A nanobody against a HicA family toxin

Let us begin with a serine. It sits on a strand of our target, a type II toxin-antitoxin system HicA family toxin from Planctomycetota, and it can hydrogen bond through both its side chain and its backbone. Around it lie hydrophobic and basic residues, with a helix close by.

Here is the target: MKRLSGKDMCRALERKGWRFARIKSSHHIYISPDGLRSVPVPVHGNKTLPIGTQRVFMRQTGLSTADL

And here is the starting nanobody: QVQLVESGGGLVQAGGSLRLSCAASGRTFSTKAYGWFRQAPGKEREFVAAINLLVDRTYYADSVKGRFTISRDNAKNTVYLQMNSLKPEDTAVYYCAAITGLVVTVVTAEKYDYWGQGTQVTVSS

Predicted complex (target, then binder):
Amino acid sequence: MKRLSGKDMCRALERKGWRFARIKSSHHIYISPDGLRSVPVPVHGNKTLPIGTQRVFMRQTGLSTADL
Amino acid sequence: QVQLVESGGGLVQAGGSLRLSCAASGRTFSTKAYGWFRQAPGKEREFVAAINLLVDRTYYADSVKGRFTISRDNAKNTVYLQMNSLKPEDTAVYYCAAITGLVVTVVTAEKYDYWGQGTQVTVSS
């Protein structure tokens, strides 16, 4: 699976219509297009996300490996 | 771990008001949302209200909008549900719940990680 940084994850979410809400303690908070879901994406420069974290985000936001 | 204890339920006449409390304890600093759900006899559990702490937004089921208000006292780690203009249809066991997971989905019961024991609300006509 292609590994994403927090910045890469944020861009992928934006391409799927998620909106940036705010930053909280190095987490970039995104809201789903319908407003009912929120994800706090950790952003630490270009460091990749832990693989477990990336998998959970993809499952619960609807990102597929094709979207990476 | 998060423990949730509801209180404030009881018997009230239609048109009346009640305030439910949900006292949270344990590792509450990781909690991202609190929600209220209710279940009437013979019915499935349904979403009532939630507060998403990541974005400071509140959410309500259409059936309670304008009558119910969710709020939170951060200093006391307590979530409230103010219920006004109560109807017999509001009769149910009310449950407080919390999300500690990575993604917050406020209207879906299956996404809540911790649950209280419930408090009975009975609205008589």

Numbering is sequential along each chain and follows no antibody scheme. Our serine is target Ser38, and the binder reaches it with both CDR2 and CDR3. Each variant is built on the best design so far, which we call the parent. All the structures and outcomes are computational, with each verdict coming from a score of the predicted interface and none from an experiment.

Variant 1. We start in CDR3 with Val107Lys, where the valine rests against target Leu36. The substitution is predicted to be neutral, and we keep the parent. Lysine makes the same contact, probably because the hydrocarbon part of its side chain can stand in for valine.

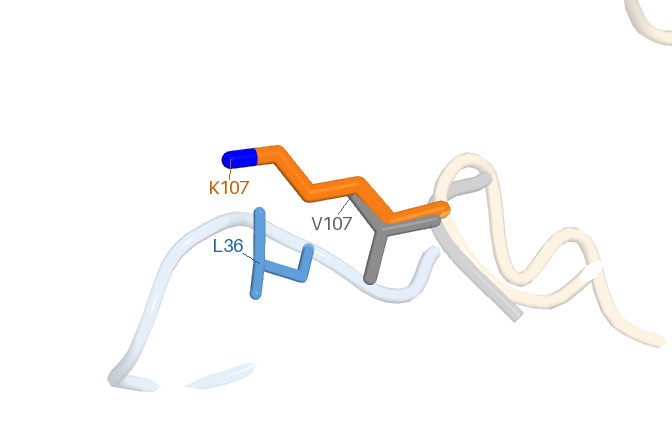
Val107Lys beside target Leu36, with the old side chain in gray, the new one in orange and the target in blue. Here and below, any dashes link polar atoms that lie close in one sampled model; the text counts only contacts that most of the models share.

Variant 2. Next we take Tyr59Gly and Val103Ile together. Tyr59, in CDR2, hydrogen bonds to the backbone of target Gly35 and leans on Leu36, while Val103, in CDR3, nestles against target Val39, Phe57 and Gln60. The calculation strongly disfavors the pair, and the binder can no longer be placed reliably. Losing the aromatic ring could be responsible, as could crowding at position 103, and we cannot separate the two.

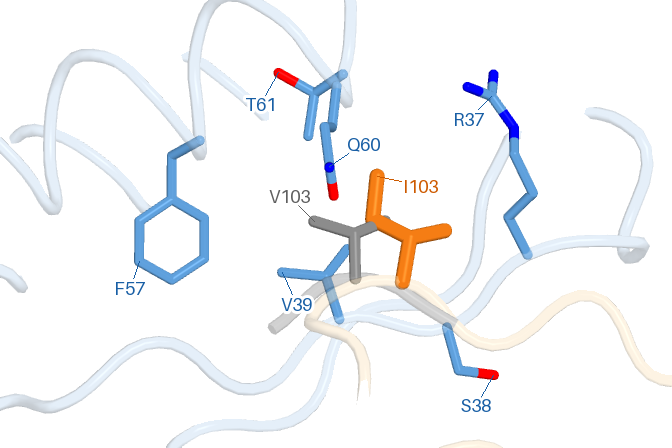
Val103Ile among target residues including Val39, Phe57 and Gln60.

Variant 3. Asn52Ser shortens a CDR2 residue that hydrogen bonds to target Ser38. This variant is expected to be a weaker binder. Ser52 only grazes Ser38, and new contacts from binder Leu54 to target Ser38 and Val39 do not compensate. Serine is probably too short to make the bond.

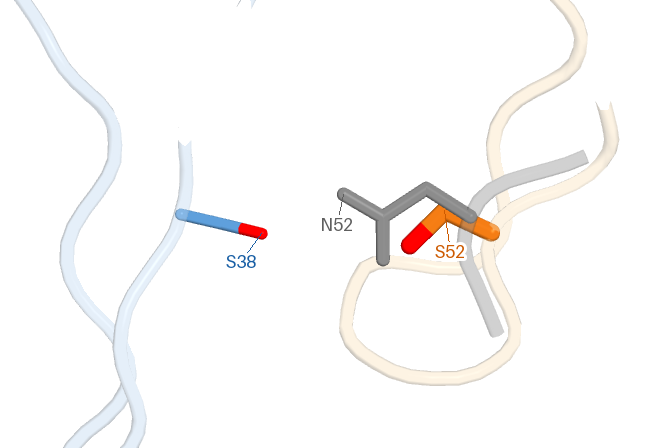
Asn52Ser next to target Ser38.

Variant 4. Now consider Val103Gln with Lys111Ala, both in CDR3. The valine meets target Val39, Phe57 and Gln60, and the lysine just brushes Gln60. The result is far inferior by the score, with no dependable binding geometry. A polar amide may be a poor match for this largely hydrophobic patch, though removing the lysine could matter too.

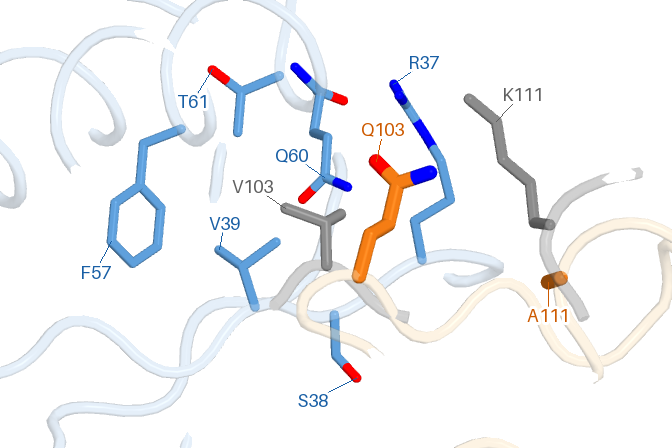
Val103Gln and Lys111Ala, with target residues including Val39, Phe57 and Gln60.

Variant 5. Here Asn52Asp is paired with Val107Lys. In the parent, Asn52 hydrogen bonds to target Ser38 and Val107 touches target Leu36. The combination is favored by the calculation, and both substitutions pass into the new parent. Both contacts persist, binder Leu54 now reaches Ser38, and binder Arg57 replaces Val55 against target Ile31. Since Val107Lys alone is neutral, the aspartate is the likely source of the gain. It keeps the reach of asparagine and adds a negative charge, which may make it a better hydrogen bond acceptor and suit a site bearing target Arg22, Lys24 and Arg37.

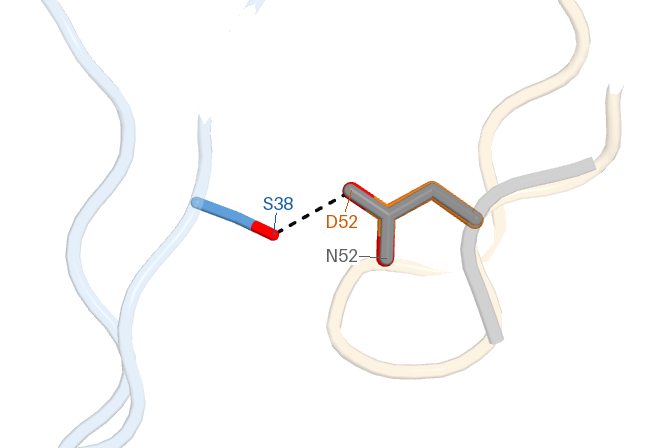
Asn52Asp next to target Ser38.

Variant 6. Lys111Glu reverses the charge of the CDR3 residue that skims target Gln60. It is predicted to be strongly deleterious. The glutamate finds no lasting partner on the target, and contact with target Ile31 reverts from binder Arg57 to Val55. These small shifts do not explain so large a loss, but they leave us a caution: a basic site need not welcome acid everywhere on the binder.

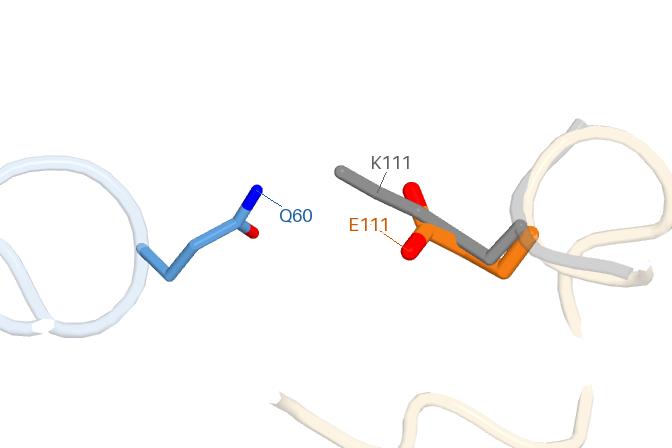
Lys111Glu near target Gln60.

Variant 7. Ala109Pro alters a CDR3 position that has no persistent contact with the target. The calculation is indifferent, so the alanine stays. Proline makes no lasting contact either, and the loop apparently accommodates its more restricted backbone.

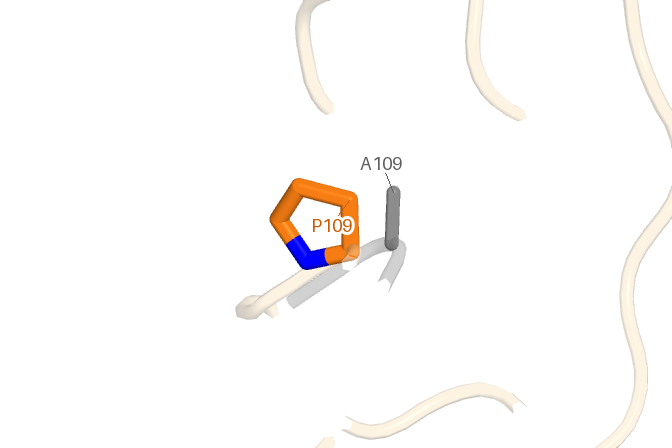
Ala109Pro, with no target residue near enough to be drawn.

Variant 8. We now change both loops, with Leu54Asp and Val106Asn. Leu54 lies against target Ile29, Ser38 and Pro40, and its backbone hydrogen bonds to Arg22. In this parent, Val106 has only a glancing contact with target Leu36. We expect a much weaker binder, and the prediction settles on no convincing complex. Placing a charge against isoleucine and proline is plausibly costly, but the asparagine may share the blame.

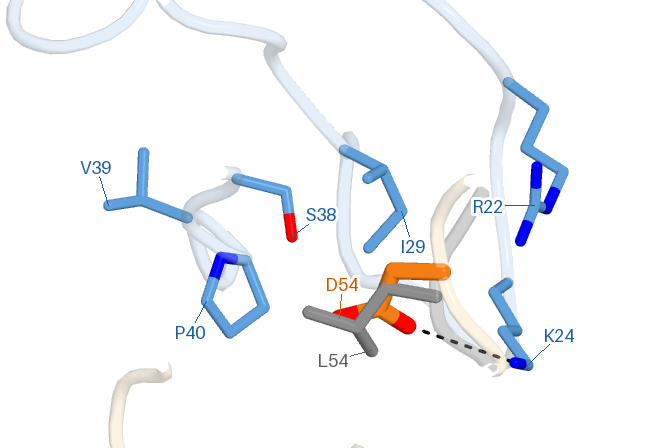
Leu54Asp among target residues including Arg22, Ile29, Ser38 and Pro40.

Variant 9. Leu53Ala comes with Val103Arg. The backbone of Leu53, in CDR2, hydrogen bonds to target Lys24, and Val103 sits against target Val39 and Gln60. This pair is heavily disfavored by the calculation, which leaves the binder's placement uncertain. A long, charged arginine may not fit where valine does. Notice that isoleucine, glutamine and arginine at 103 all accompany large losses, although each arrives with a second substitution.

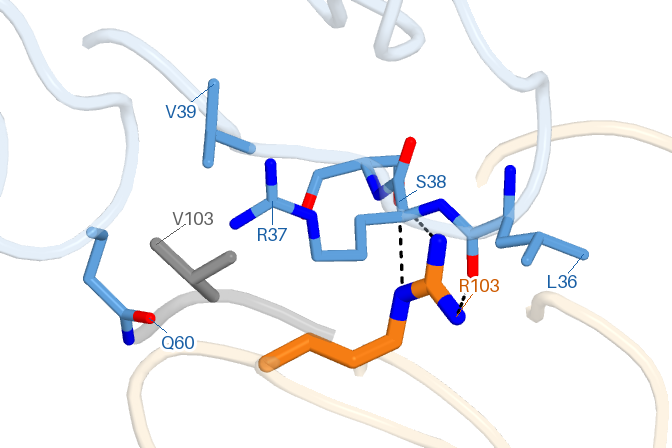
Val103Arg with target residues including Arg37, Val39 and Gln60.

Variant 10. Leu54Thr, on its own, replaces the leucine that covers target Ile29, Ser38 and Pro40 and bonds through its backbone to Arg22. By the score it is far inferior, and no trustworthy arrangement of the complex emerges. Here the loss belongs to position 54. Threonine is shorter and more polar than leucine, as is aspartate, so this surface seems to need a sizeable hydrophobic side chain.

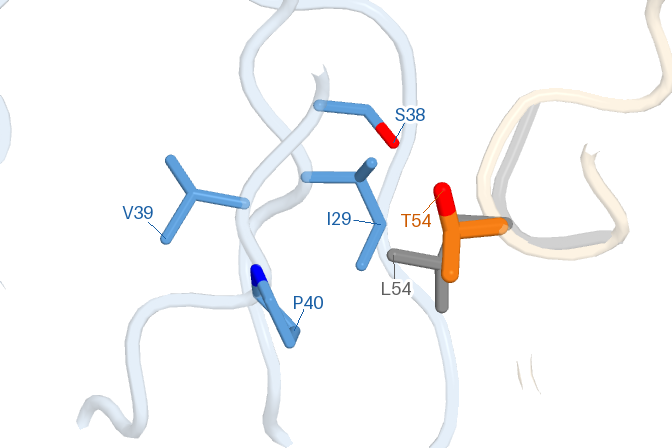
Leu54Thr laid onto the parent's pose, with target Ile29, Ser38, Val39 and Pro40.

Variant 11. Val106Ile adds a carbon to the CDR3 residue that lightly touches target Leu36. The substitution is predicted to be beneficial, and this variant becomes the parent. Ile106 presses against Leu36 and restores a main-chain hydrogen bond to it that the starting design also makes. Isoleucine keeps the beta branching of valine, and its extra reach probably helps seat this stretch of the loop.

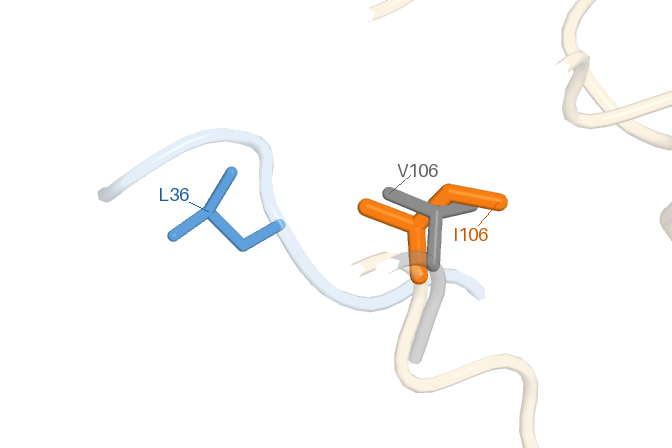
Val106Ile beside target Leu36.

Variant 12. Val104Leu changes the CDR3 residue whose backbone pairs with that of target Ser38. The variant is expected to bind far more weakly. The backbone bond survives, but binder Leu54 loses Ser38, and binder Val55 takes over from Arg57 at target Ile31. Perhaps leucine, which lacks beta branching, supports the extended backbone less well and disturbs the neighboring loop.

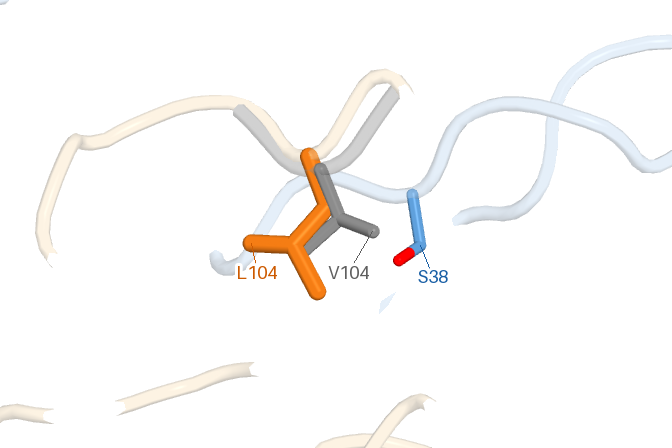
Val104Leu next to target Ser38.

Variant 13. Back in CDR2, Val55Ile enlarges a residue at the fringe of target Ala21, Ile29, Ile31 and Ser38. It is predicted to be neutral and is not carried forward. Ile55 gains contact with Ile31, while binder Arg57 loses it and sits near the like charge of target Arg19. The backbone of binder Leu53 also picks up a hydrogen bond to target Lys24. The gains and losses may simply cancel.

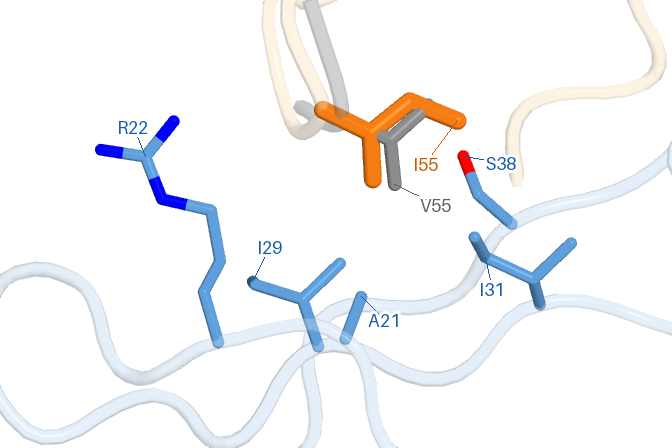
Val55Ile with target Ala21, Arg22, Ile29, Ile31 and Ser38.

Variant 14. Lys32Arg takes us to CDR1, where the lysine lies along target Pro40. The calculation disfavors it by a wide margin and cannot position the binder with any certainty. Because the charge is unchanged, shape is the likelier cause: the broad guanidinium group may not fit where the slender lysine does.

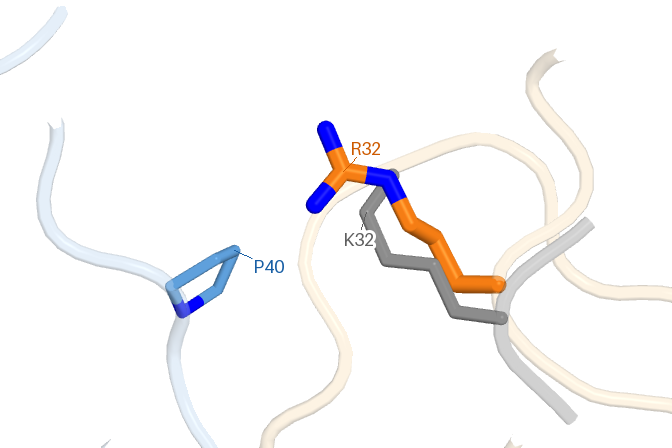
Lys32Arg beside target Pro40.

Variant 15. Leu102Phe and Val104Tyr bring aromatic rings into CDR3. Leu102 touches Val56 on the target helix, and Val104 pairs with the backbone of target Ser38. Together they are predicted to be severely deleterious, with no well-defined complex to inspect. Either ring could be too bulky, and tyrosine also gives up the beta branching at 104.

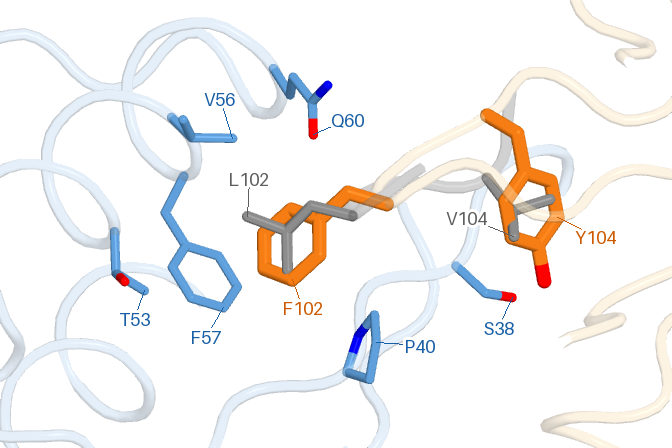
Leu102Phe and Val104Tyr, with target residues including Ser38, Pro40, Val56 and Phe57.

Variant 16. Val104Ser puts a small polar side chain on the residue that pairs with target Ser38. It is markedly inferior by the score. The main-chain hydrogen bond remains, so the contacts do not explain the result. With leucine and serine each losing on its own, we can infer that valine's compact, hydrophobic, strand-favoring shape is what matters.

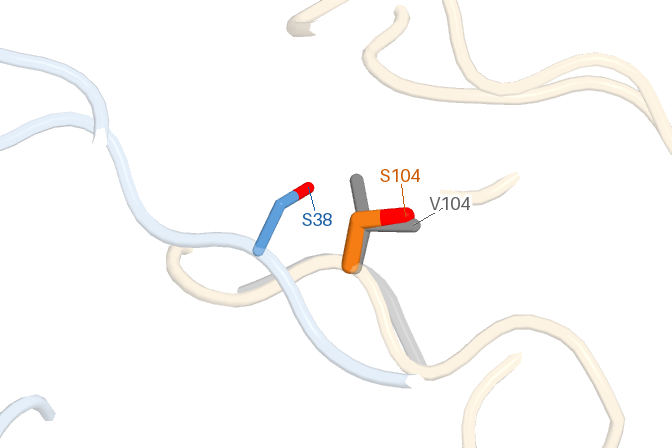
Val104Ser next to target Ser38.

The best design overall is therefore variant 11, which carries Asn52Asp, Val106Ile and Val107Lys. It is far superior to the starting design by the score, and its interface is predicted with confidence.

Here is its sequence: QVQLVESGGGLVQAGGSLRLSCAASGRTFSTKAYGWFRQAPGKEREFVAAIDLLVDRTYYADSVKGRFTISRDNAKNTVYLQMNSLKPEDTAVYYCAAITGLVVTIKTAEKYDYWGQGTQVTVSS

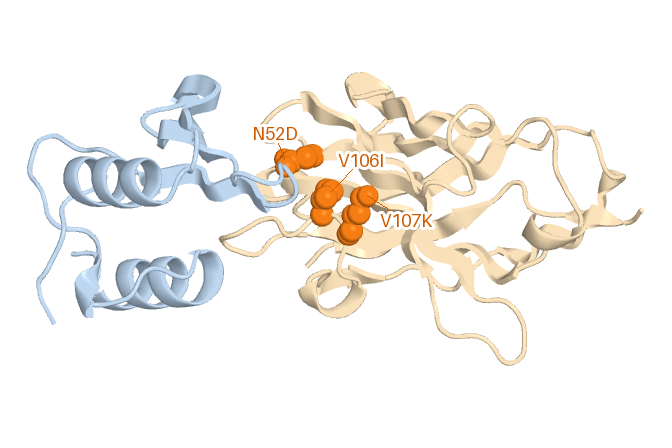
The whole final complex, with the target in pale blue, the binder in pale orange and the side chains that differ from the start as orange spheres.

So what does this target want? The predictions favor a CDR3 that runs alongside the target's strand, with binder positions 104 and 106 pairing with the backbones of target Ser38 and Leu36. They prefer beta-branched hydrophobic residues there, valine at 104 and isoleucine at 106. Binder Thr105 meets target Arg37, and Leu102 and Val103 reach the helix. Keeping those last two aliphatic looks prudent, though the evidence comes only from paired substitutions.

In CDR2, the predictions favor aspartate at 52 to hydrogen bond with target Ser38, and leucine at 54 to cover target Ile29 and Pro40. The best design also retains a salt bridge from binder Asp56 to target Arg22, and binder Tyr59 against target Gly35 and Leu36, though neither is tested alone. Lysine is preferred at binder positions 32 and 111, while 55, 107 and 109 tolerate the substitutions we have seen.

As for what to avoid in the binder, the calculation argues against a shorter side chain at 52, a small polar one at 54 and a negative charge at 111. It also warns us against trusting a substitution because it looks conservative, since both Lys32Arg and Val104Leu carry a large predicted cost.